Reshaping a nanobody against UPF0250 protein COB33_01875

The starting design is a nanobody (VHH) that sits against a largely helical face of UPF0250 protein COB33_01875, from a Thiotrichaceae bacterium.

Target sequence: MSGDKTETLLAFPCEFPIKAIGKQRDDLDAIVFSIVLKHVPGLSEGAVRSRPSSKGNYCSITVTFTAISQAQIEAIYHDFKDCEHITMTL

Starting nanobody: EVQLVESGGGLVQPGGSLRLSCVGSGRTFDIVAMGWYRQAPGQEPEFLARIIGERRAKYADSVKGRFTISRDLAKSTVYLQMDYLKPEDTAVYYCNALLASTLRYAWGQGTQVTVSS

A model of the two together, with the target as the first chain:
Amino acid sequence: MSGDKTETLLAFPCEFPIKAIGKQRDDLDAIVFSIVLKHVPGLSEGAVRSRPSSKGNYCSITVTFTAISQAQIEAIYHDFKDCEHITMTL
Amino acid sequence: EVQLVESGGGLVQPGGSLRLSCVGSGRTFDIVAMGWYRQAPGQEPEFLARIIGERRAKYADSVKGRFTISRDLAKSTVYLQMDYLKPEDTAVYYCNALLASTLRYAWGQGTQVTVSS
Repeated sequence: MSGDKTETLLAFPCEFPIKAIGKQRDDLDAIVFSIVLKHVPGLSEGAVRSRPSSKGNYCSITVTFTAISQAQIEAIYHDFKDCEHITMTL
Repeated sequence: EVQLVESGGGLVQPGGSLRLSCVGSGRTFDIVAMGWYRQAPGQEPEFLARIIGERRAKYADSVKGRFTISRDLAKSTVYLQMDYLKPEDTAVYYCNALLASTLRYAWGQGTQVTVSS
């Protein structure tokens, strides 16, 4: 993750597609959605896309939301890193 | 805390239908997703269906086309419509809810469904 700076490349508000990857399980999309929703009140379940890996062992969950600050995005990544079911974030 | 109570189970003939309900109470604003599982004696629990919000549903292949999950957010209730029931659908059916605050599940006590002639 980028460091904390007073300057950012993103202009807020912006549409941000955040991605989490974990081992295939039936509820990974719900878990990822719950994490993002904590930081994005009113997030619609329609914002979530799910894609299994080509081998089927992993699943990629993308949530597209309107980000209002770099701190918001970083808080979501932090919670992804703390989640045992998420192995990689982008 | 969230409590879940299932209802609608019972005895039904093969080919019949049942509609299960699961009512949430307590901190229901914390529920982000609800789902249904079943367990026959001596077997692992089997995922059946899960819904995020009111519109994002997912089904196990074994029940797709026969079972339909729906959710009424205002009533804090999830439903499972089960059609074309078979004897192998006999099990205890459990409702669960994913809690946003903890990322843990609340579970109901289960309702028995028996499909037999």

Numbering is sequential along each chain and follows no antibody scheme. All structures and binding outcomes here are computed, not measured.

The binder's V32 (CDR1), I52 (CDR2), L98 and L103 (CDR3) cover a mostly nonpolar patch formed by target A30, I31, F33, S34 and I35. Acidic residues border it: binder R50 and R56 form salt bridges with target D29, and binder K58 with target D26. Binder Y105 hydrogen-bonds to target D27, and the CDR2 backbone to target E45. Each variant mutates the parent sequence, the best binder design so far.

1. What happens with V32A in CDR1 and G53T and R55Y in CDR2? Prediction: The variant is expected to be a weaker binder. T53 gains contact with target F33 and hydrogen bonds to target E45, while Y55 keeps its backbone bond. However, A32 no longer reaches target F33, and binder I52 loses target E45. The lost packing may outweigh the new bonds.

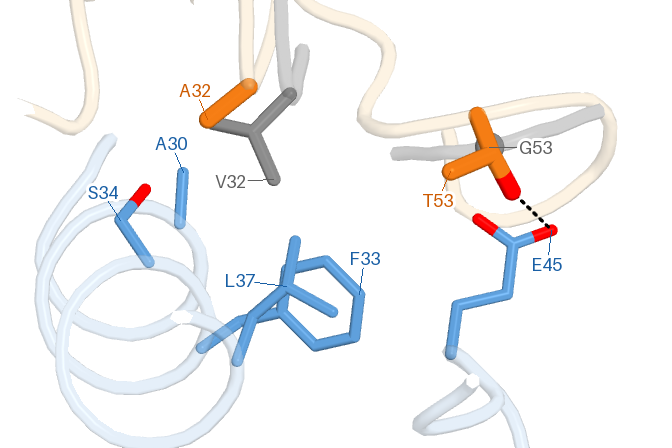
V32A and G53T near target F33, S34 and E45, with old side chains gray, new ones orange and target residues blue. Here and below, any dashes link polar atoms that lie close in one sampled model; the description keeps to bonds found in a majority of the models.

2. How do R56V in CDR2 and L98M in CDR3 fare? Prediction: Binding is expected to be about the same, so the parent sequence stays. V56 still touches target E45 and V48 but gives up arginine's salt bridge and hydrogen bond. M98 keeps leucine's contacts and adds target D27, while binder L103 loses target I35. Gains and losses may cancel.

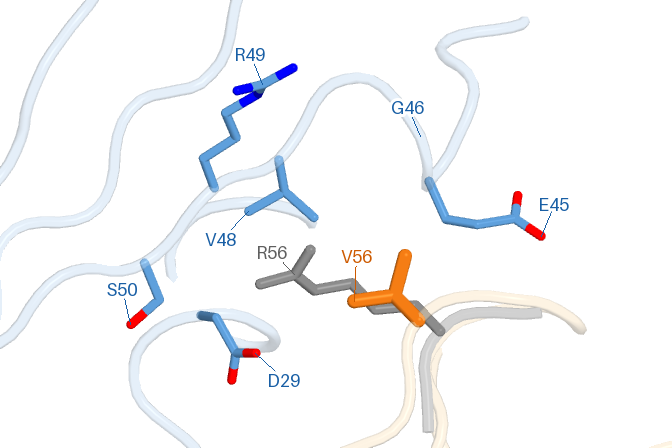
R56V beside target D29, E45 and V48.

3. What if CDR2 takes G53Y and R56I? Prediction: A much weaker binder is expected. No reliable placement emerges, so the new contacts are unknown. Isoleucine cannot form the salt bridge to target D29, but neither could valine in variant 2, so crowding by tyrosine in place of glycine is one possible cause.

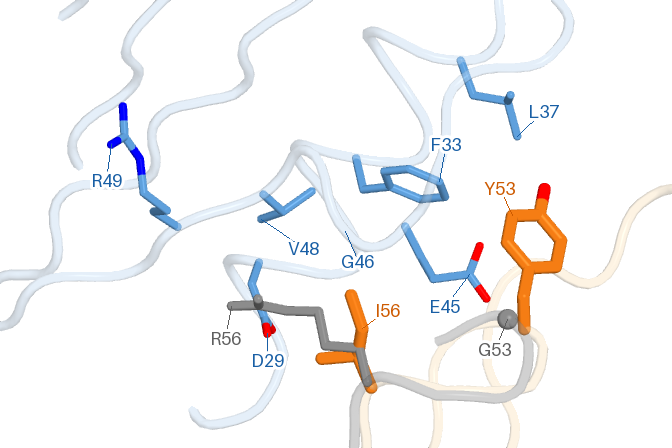
R56I and G53Y near target D29, F33, E45 and V48.

4. What comes of A33L in CDR1 with E54R in CDR2? Prediction: This pair is expected to give a weaker binder. L33 turns a glancing contact with target A30 into a full one, and R54 keeps the backbone bond to target E45. Yet binder V32 loses target S34, and binder K58 loses its hydrogen bond to target D26, perhaps because added bulk shifts the fit.

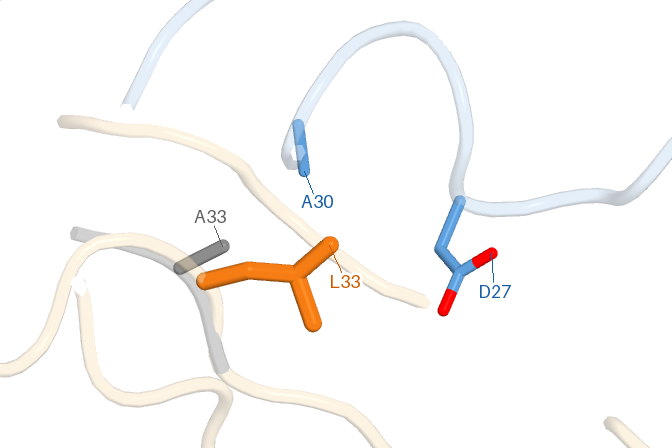
A33L beside target D27 and A30.

5. How does the binder respond to R55H and L98Q? Prediction: It is expected to be a much weaker binder, with no dependable docking position. R55 bonded to target E45 through its backbone, which histidine could also do. L98 lay against target A30 and I31, a nonpolar surface that probably suits glutamine poorly.

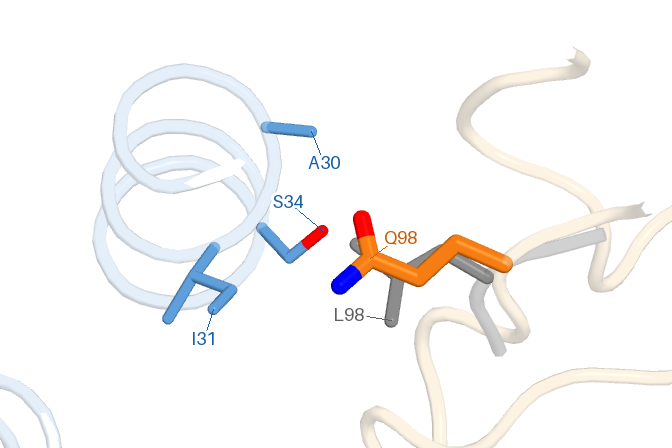
L98Q near target A30, I31 and S34.

6. What about R56A, L98V and A100V together? Prediction: The expected result is a much weaker binder, whose placement is uncertain. A56 cannot make arginine's polar bonds to target D29 and V48, and V98 has less reach toward target A30 and I31. A100 only grazed target S34, so the two shortened side chains are plausible causes.

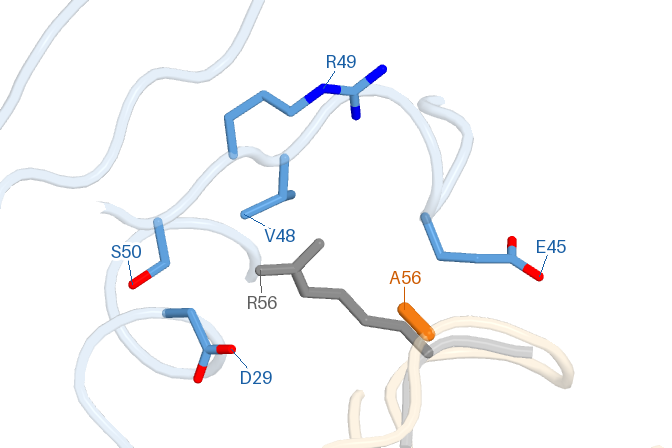
R56A near target D29, E45 and V48.

7. Where do G53L and L98E lead? Prediction: They are expected to make a weaker binder. The nanobody docks differently, with L53 against target A30, F33 and E45. E98 abandons leucine's nonpolar contacts and lies near target D27, where repulsion between the two acids may offset any gain.

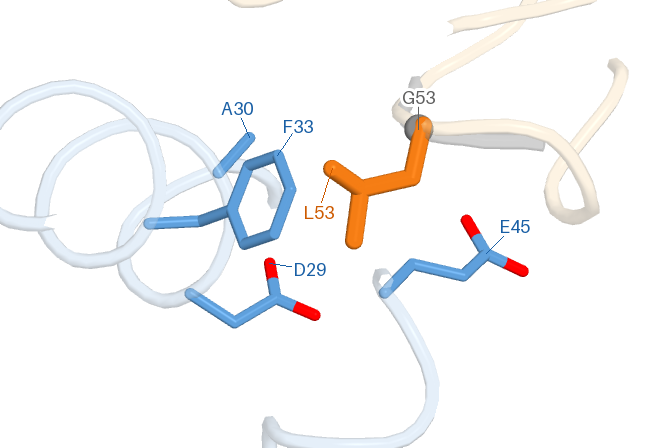
G53L near target A30, F33 and E45, with the old binder overlaid on the new pose.

8. What if CDR3 carries L103F and Y105F? Prediction: A much weaker binder is expected, and no trustworthy arrangement is found. F105 lacks the hydroxyl for hydrogen bonding to target D27, and F103 may fit against target I35 less easily than leucine. Either could be responsible.

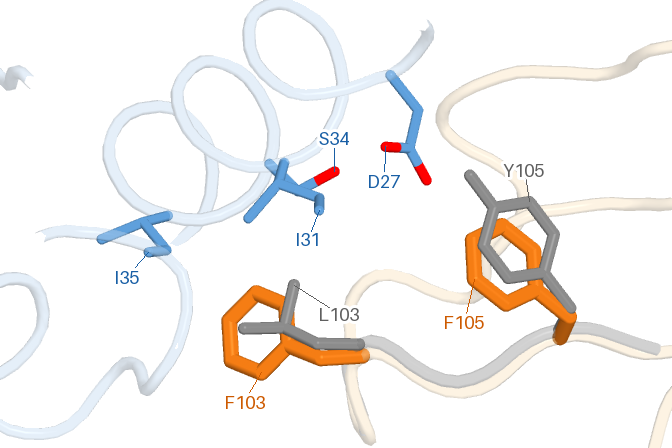
L103F and Y105F near target D27 and I35, with the variant overlaid on the earlier pose.

9. How does G53L fare alongside S101E in CDR3? Prediction: This variant is expected to be a stronger binder and becomes the parent sequence. Where glycine only brushed target E45, leucine rests against target F33 and E45. Binder position 101 makes no lasting contact before or after, so the added packing is the likelier explanation, although neither mutation is tested alone.

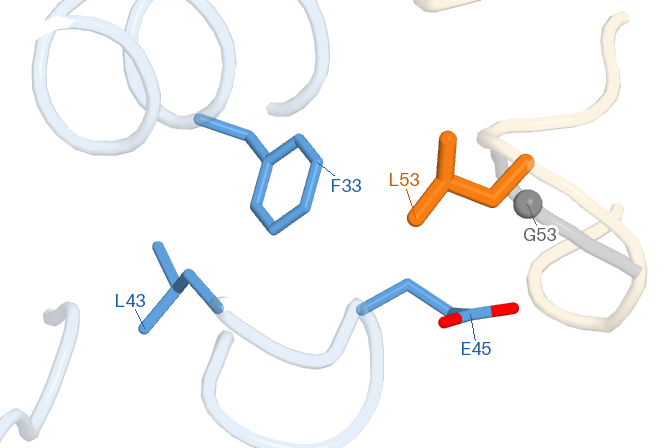
G53L beside target F33, L43 and E45.

10. What do E54G and K58R do in CDR2? Prediction: The nanobody is expected to be a weaker binder. G54 retains the backbone bond to target E45, but R58 trades lysine's hydrogen bond to the target D26 backbone for faint contacts. That loss, or a loop loosened by glycine, could account for it.

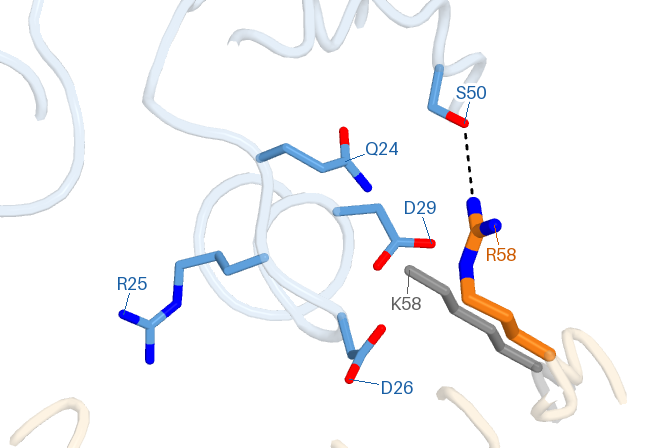
K58R near target D26, D29 and S50.

11. What follows from I52K, R55G and L103G? Prediction: The three are expected to yield a much weaker binder, which cannot be placed reliably. Lysine puts a charge where I52 nestled among target D29, A30, F33 and E45, and the glycines remove side chains next to target E45 and I35. Lost packing is a likely cause.

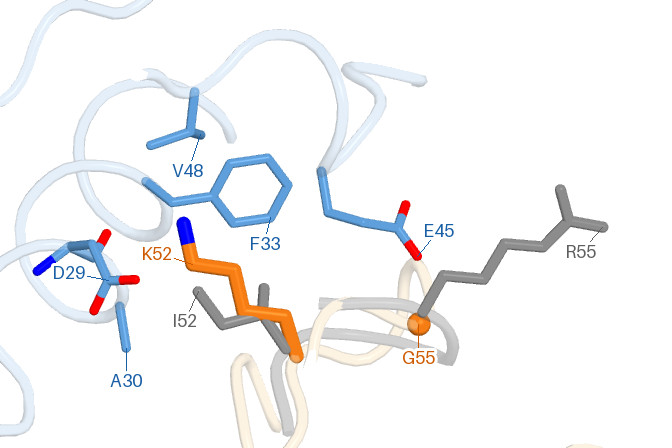
I52K and R55G near target D29, F33 and E45, with the variant overlaid on the earlier pose.

12. How does the interface take V32L and L103F? Prediction: A much weaker binder is expected, without a settled position on the target. V32 met target F33 and S34, and L103 met target I35. Both replacements are nonpolar but larger, which suggests limited room along this helix.

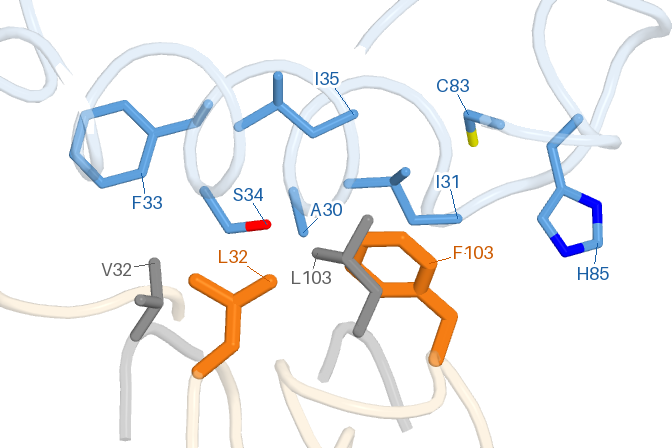
L103F and V32L near target F33, S34 and I35.

13. What if two CDR2 arginines change, through R55S and R56K? Prediction: The result is expected to be a stronger binder, and both mutations join the parent sequence. S55 keeps its backbone bond to target E45 and adds another hydrogen bond, as a small hydroxyl readily does with an acid. K56 keeps its contacts with target E45 and V48 but loses the salt bridge to target D29. The new bond may more than compensate.

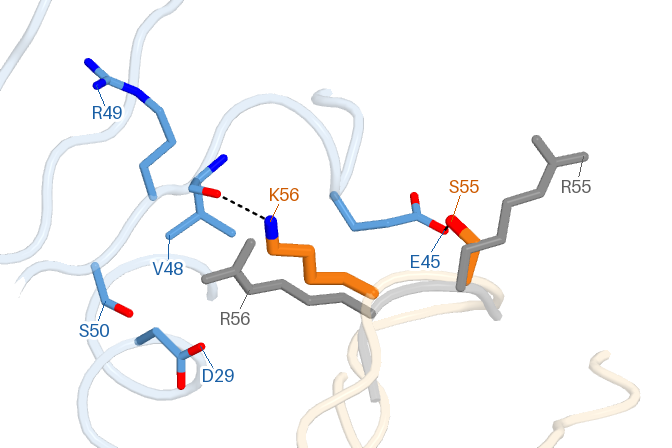
R56K and R55S near target D29, E45 and V48.

14. What is the effect of S55N, K56L and Y105K? Prediction: This combination is expected to be a weaker binder. N55 preserves serine's contacts, and K105 replaces a hydrogen bond to target D27 with a salt bridge. L56 still touches target E45 and V48 but loses the hydrogen bond to the latter's backbone. That loss, or the missing tyrosine ring, may matter.

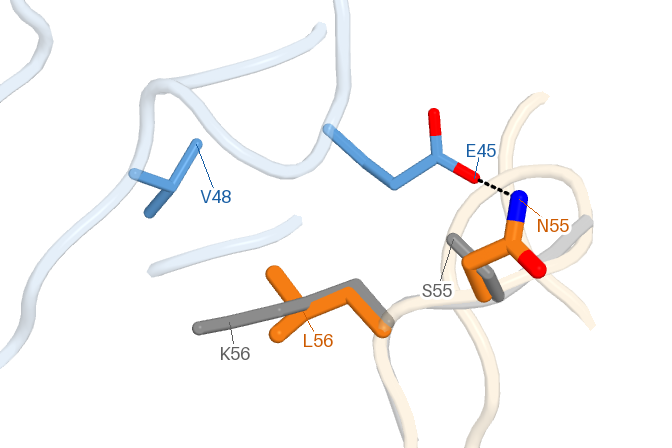
K56L and S55N beside target E45 and V48.

15. How do L98I and Y105R play out in CDR3? Prediction: They are expected to produce a much weaker binder. I98, branched nearer its backbone, loses leucine's close fit against target A30 and I31. R105 forms a salt bridge with target D27 but also approaches target R25. Looser packing and charge repulsion may both contribute.

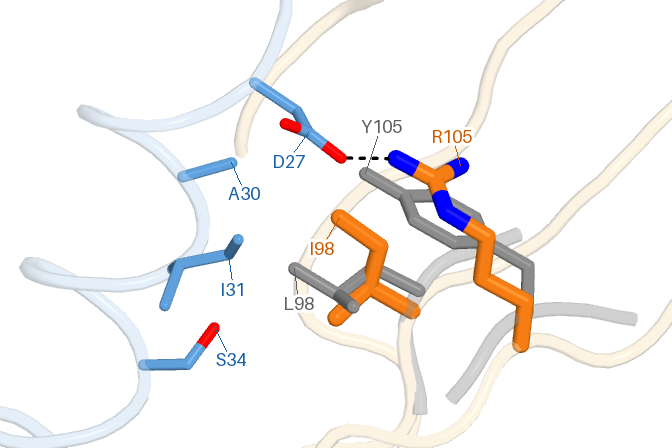
L98I and Y105R near target D27, A30 and I31.

16. What happens with K56Y, K58R and A100L? Prediction: A stronger binder is expected, and all three enter the parent sequence. L100 reaches target S34, L37 and K38, with a backbone bond to the last, where alanine had no stable contact. Y56 gives up a hydrogen bond but spreads across target D29, E45 and V48. R58 leaves target D26 and takes over binder R50's salt bridge to target D29, while binder R50 and framework Y37 gain hydrogen bonds to target D26. Binder V32 loses target S34. The wider coverage probably helps, but no mutation is isolated.

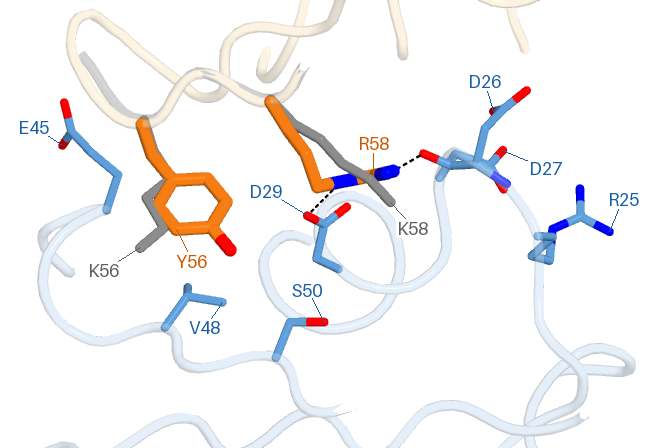
K56Y and K58R near target D26, D29, E45 and V48.

17. What do R50P and Y56R bring? Prediction: The variant is expected to be a much weaker binder. Proline loses arginine's salt bridge and hydrogen bond to target D26 and may distort the binder's strand. The nanobody repositions, with R56 touching target L10, far from tyrosine's partners in the sequence.

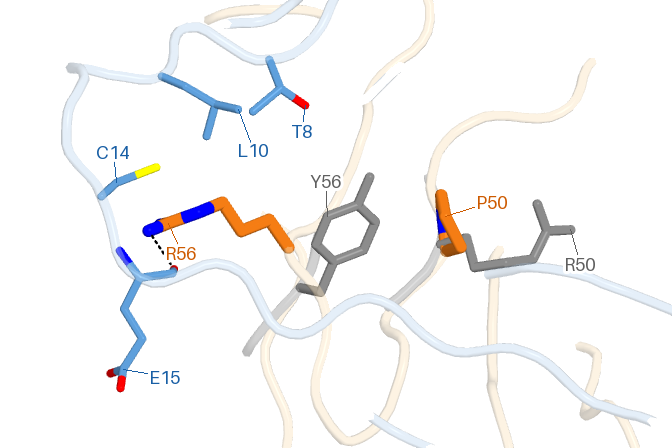
Y56R and R50P near target T8, L10, C14 and E15, with the old binder overlaid on the new pose.

18. How about R58S with L103Y? Prediction: A weaker binder is expected. Y103 keeps target I35 and adds target S34 and K38, hydrogen-bonding to the lysine, but S58 loses the salt bridge to target D29. That charge pair may be worth more than the added contacts, or the ring may carry its own cost.

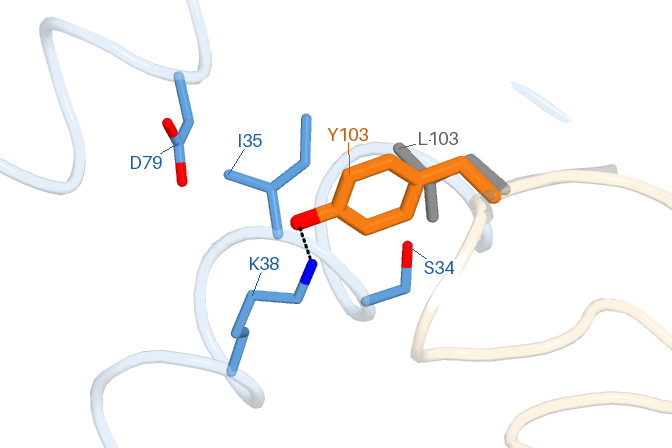
L103Y near target S34, I35 and K38.

19. What if Y56F is paired with L100F? Prediction: This is expected to be a much weaker binder, with no credible placement. F56 drops the hydroxyl from a ring that lay against target D29, E45 and V48. F100 may be too bulky for leucine's site by target S34, L37 and K38, but no contacts are available to decide.

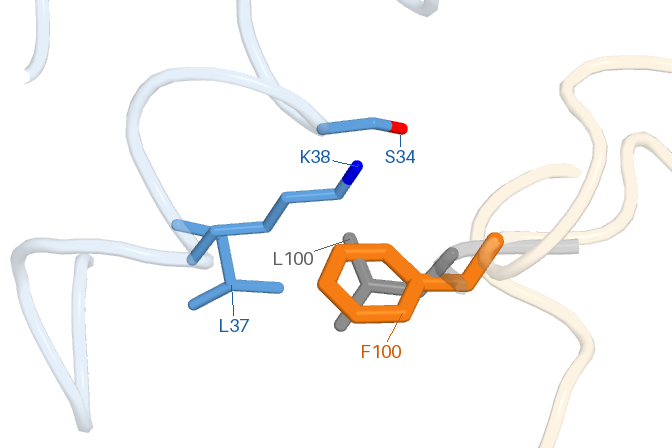
L100F near target S34, L37 and K38.

The best design is variant 16, which carries G53L, R55S, R56Y, K58R, A100L and S101E and is expected to be a much stronger binder than the starting design.

Final nanobody: EVQLVESGGGLVQPGGSLRLSCVGSGRTFDIVAMGWYRQAPGQEPEFLARIILESYARYADSVKGRFTISRDLAKSTVYLQMDYLKPEDTAVYYCNALLLETLRYAWGQGTQVTVSS

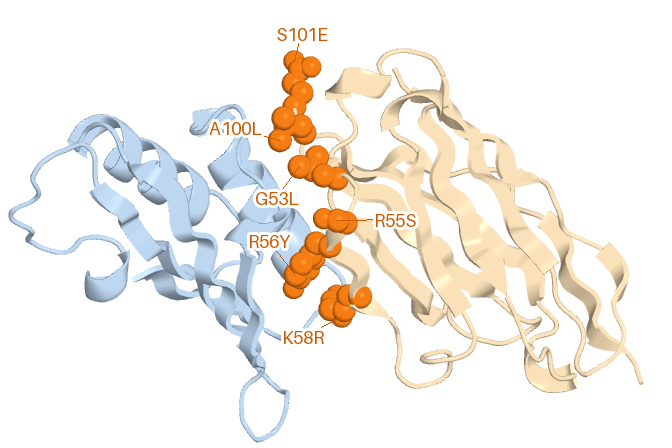
The final complex, with the target pale blue, the binder pale orange and side chains that differ from the start as orange spheres.

The predictions favor aliphatic side chains over the target's helical patch: binder V32, I52, L53, L98, L100 and L103. Around it they favor polar partners, with binder R50 and Y37 at target D26, binder Y105 at target D27, and binder S55 and the CDR2 backbone at target E45. Binder R58 pairs with target D29 in the company of Y56 and L100, though not in variant 10. Binder position 56 needs no positive charge, and contact with target E45 and V48 is common to its favored forms.

Because the mutations come in groups, what to avoid is less certain. The predictions lean against polar or beta-branched residues at binder position 98, aromatic rings or glycine at 103, a charge at 52 and proline at 50, and against placing like charges near target D27 or R25.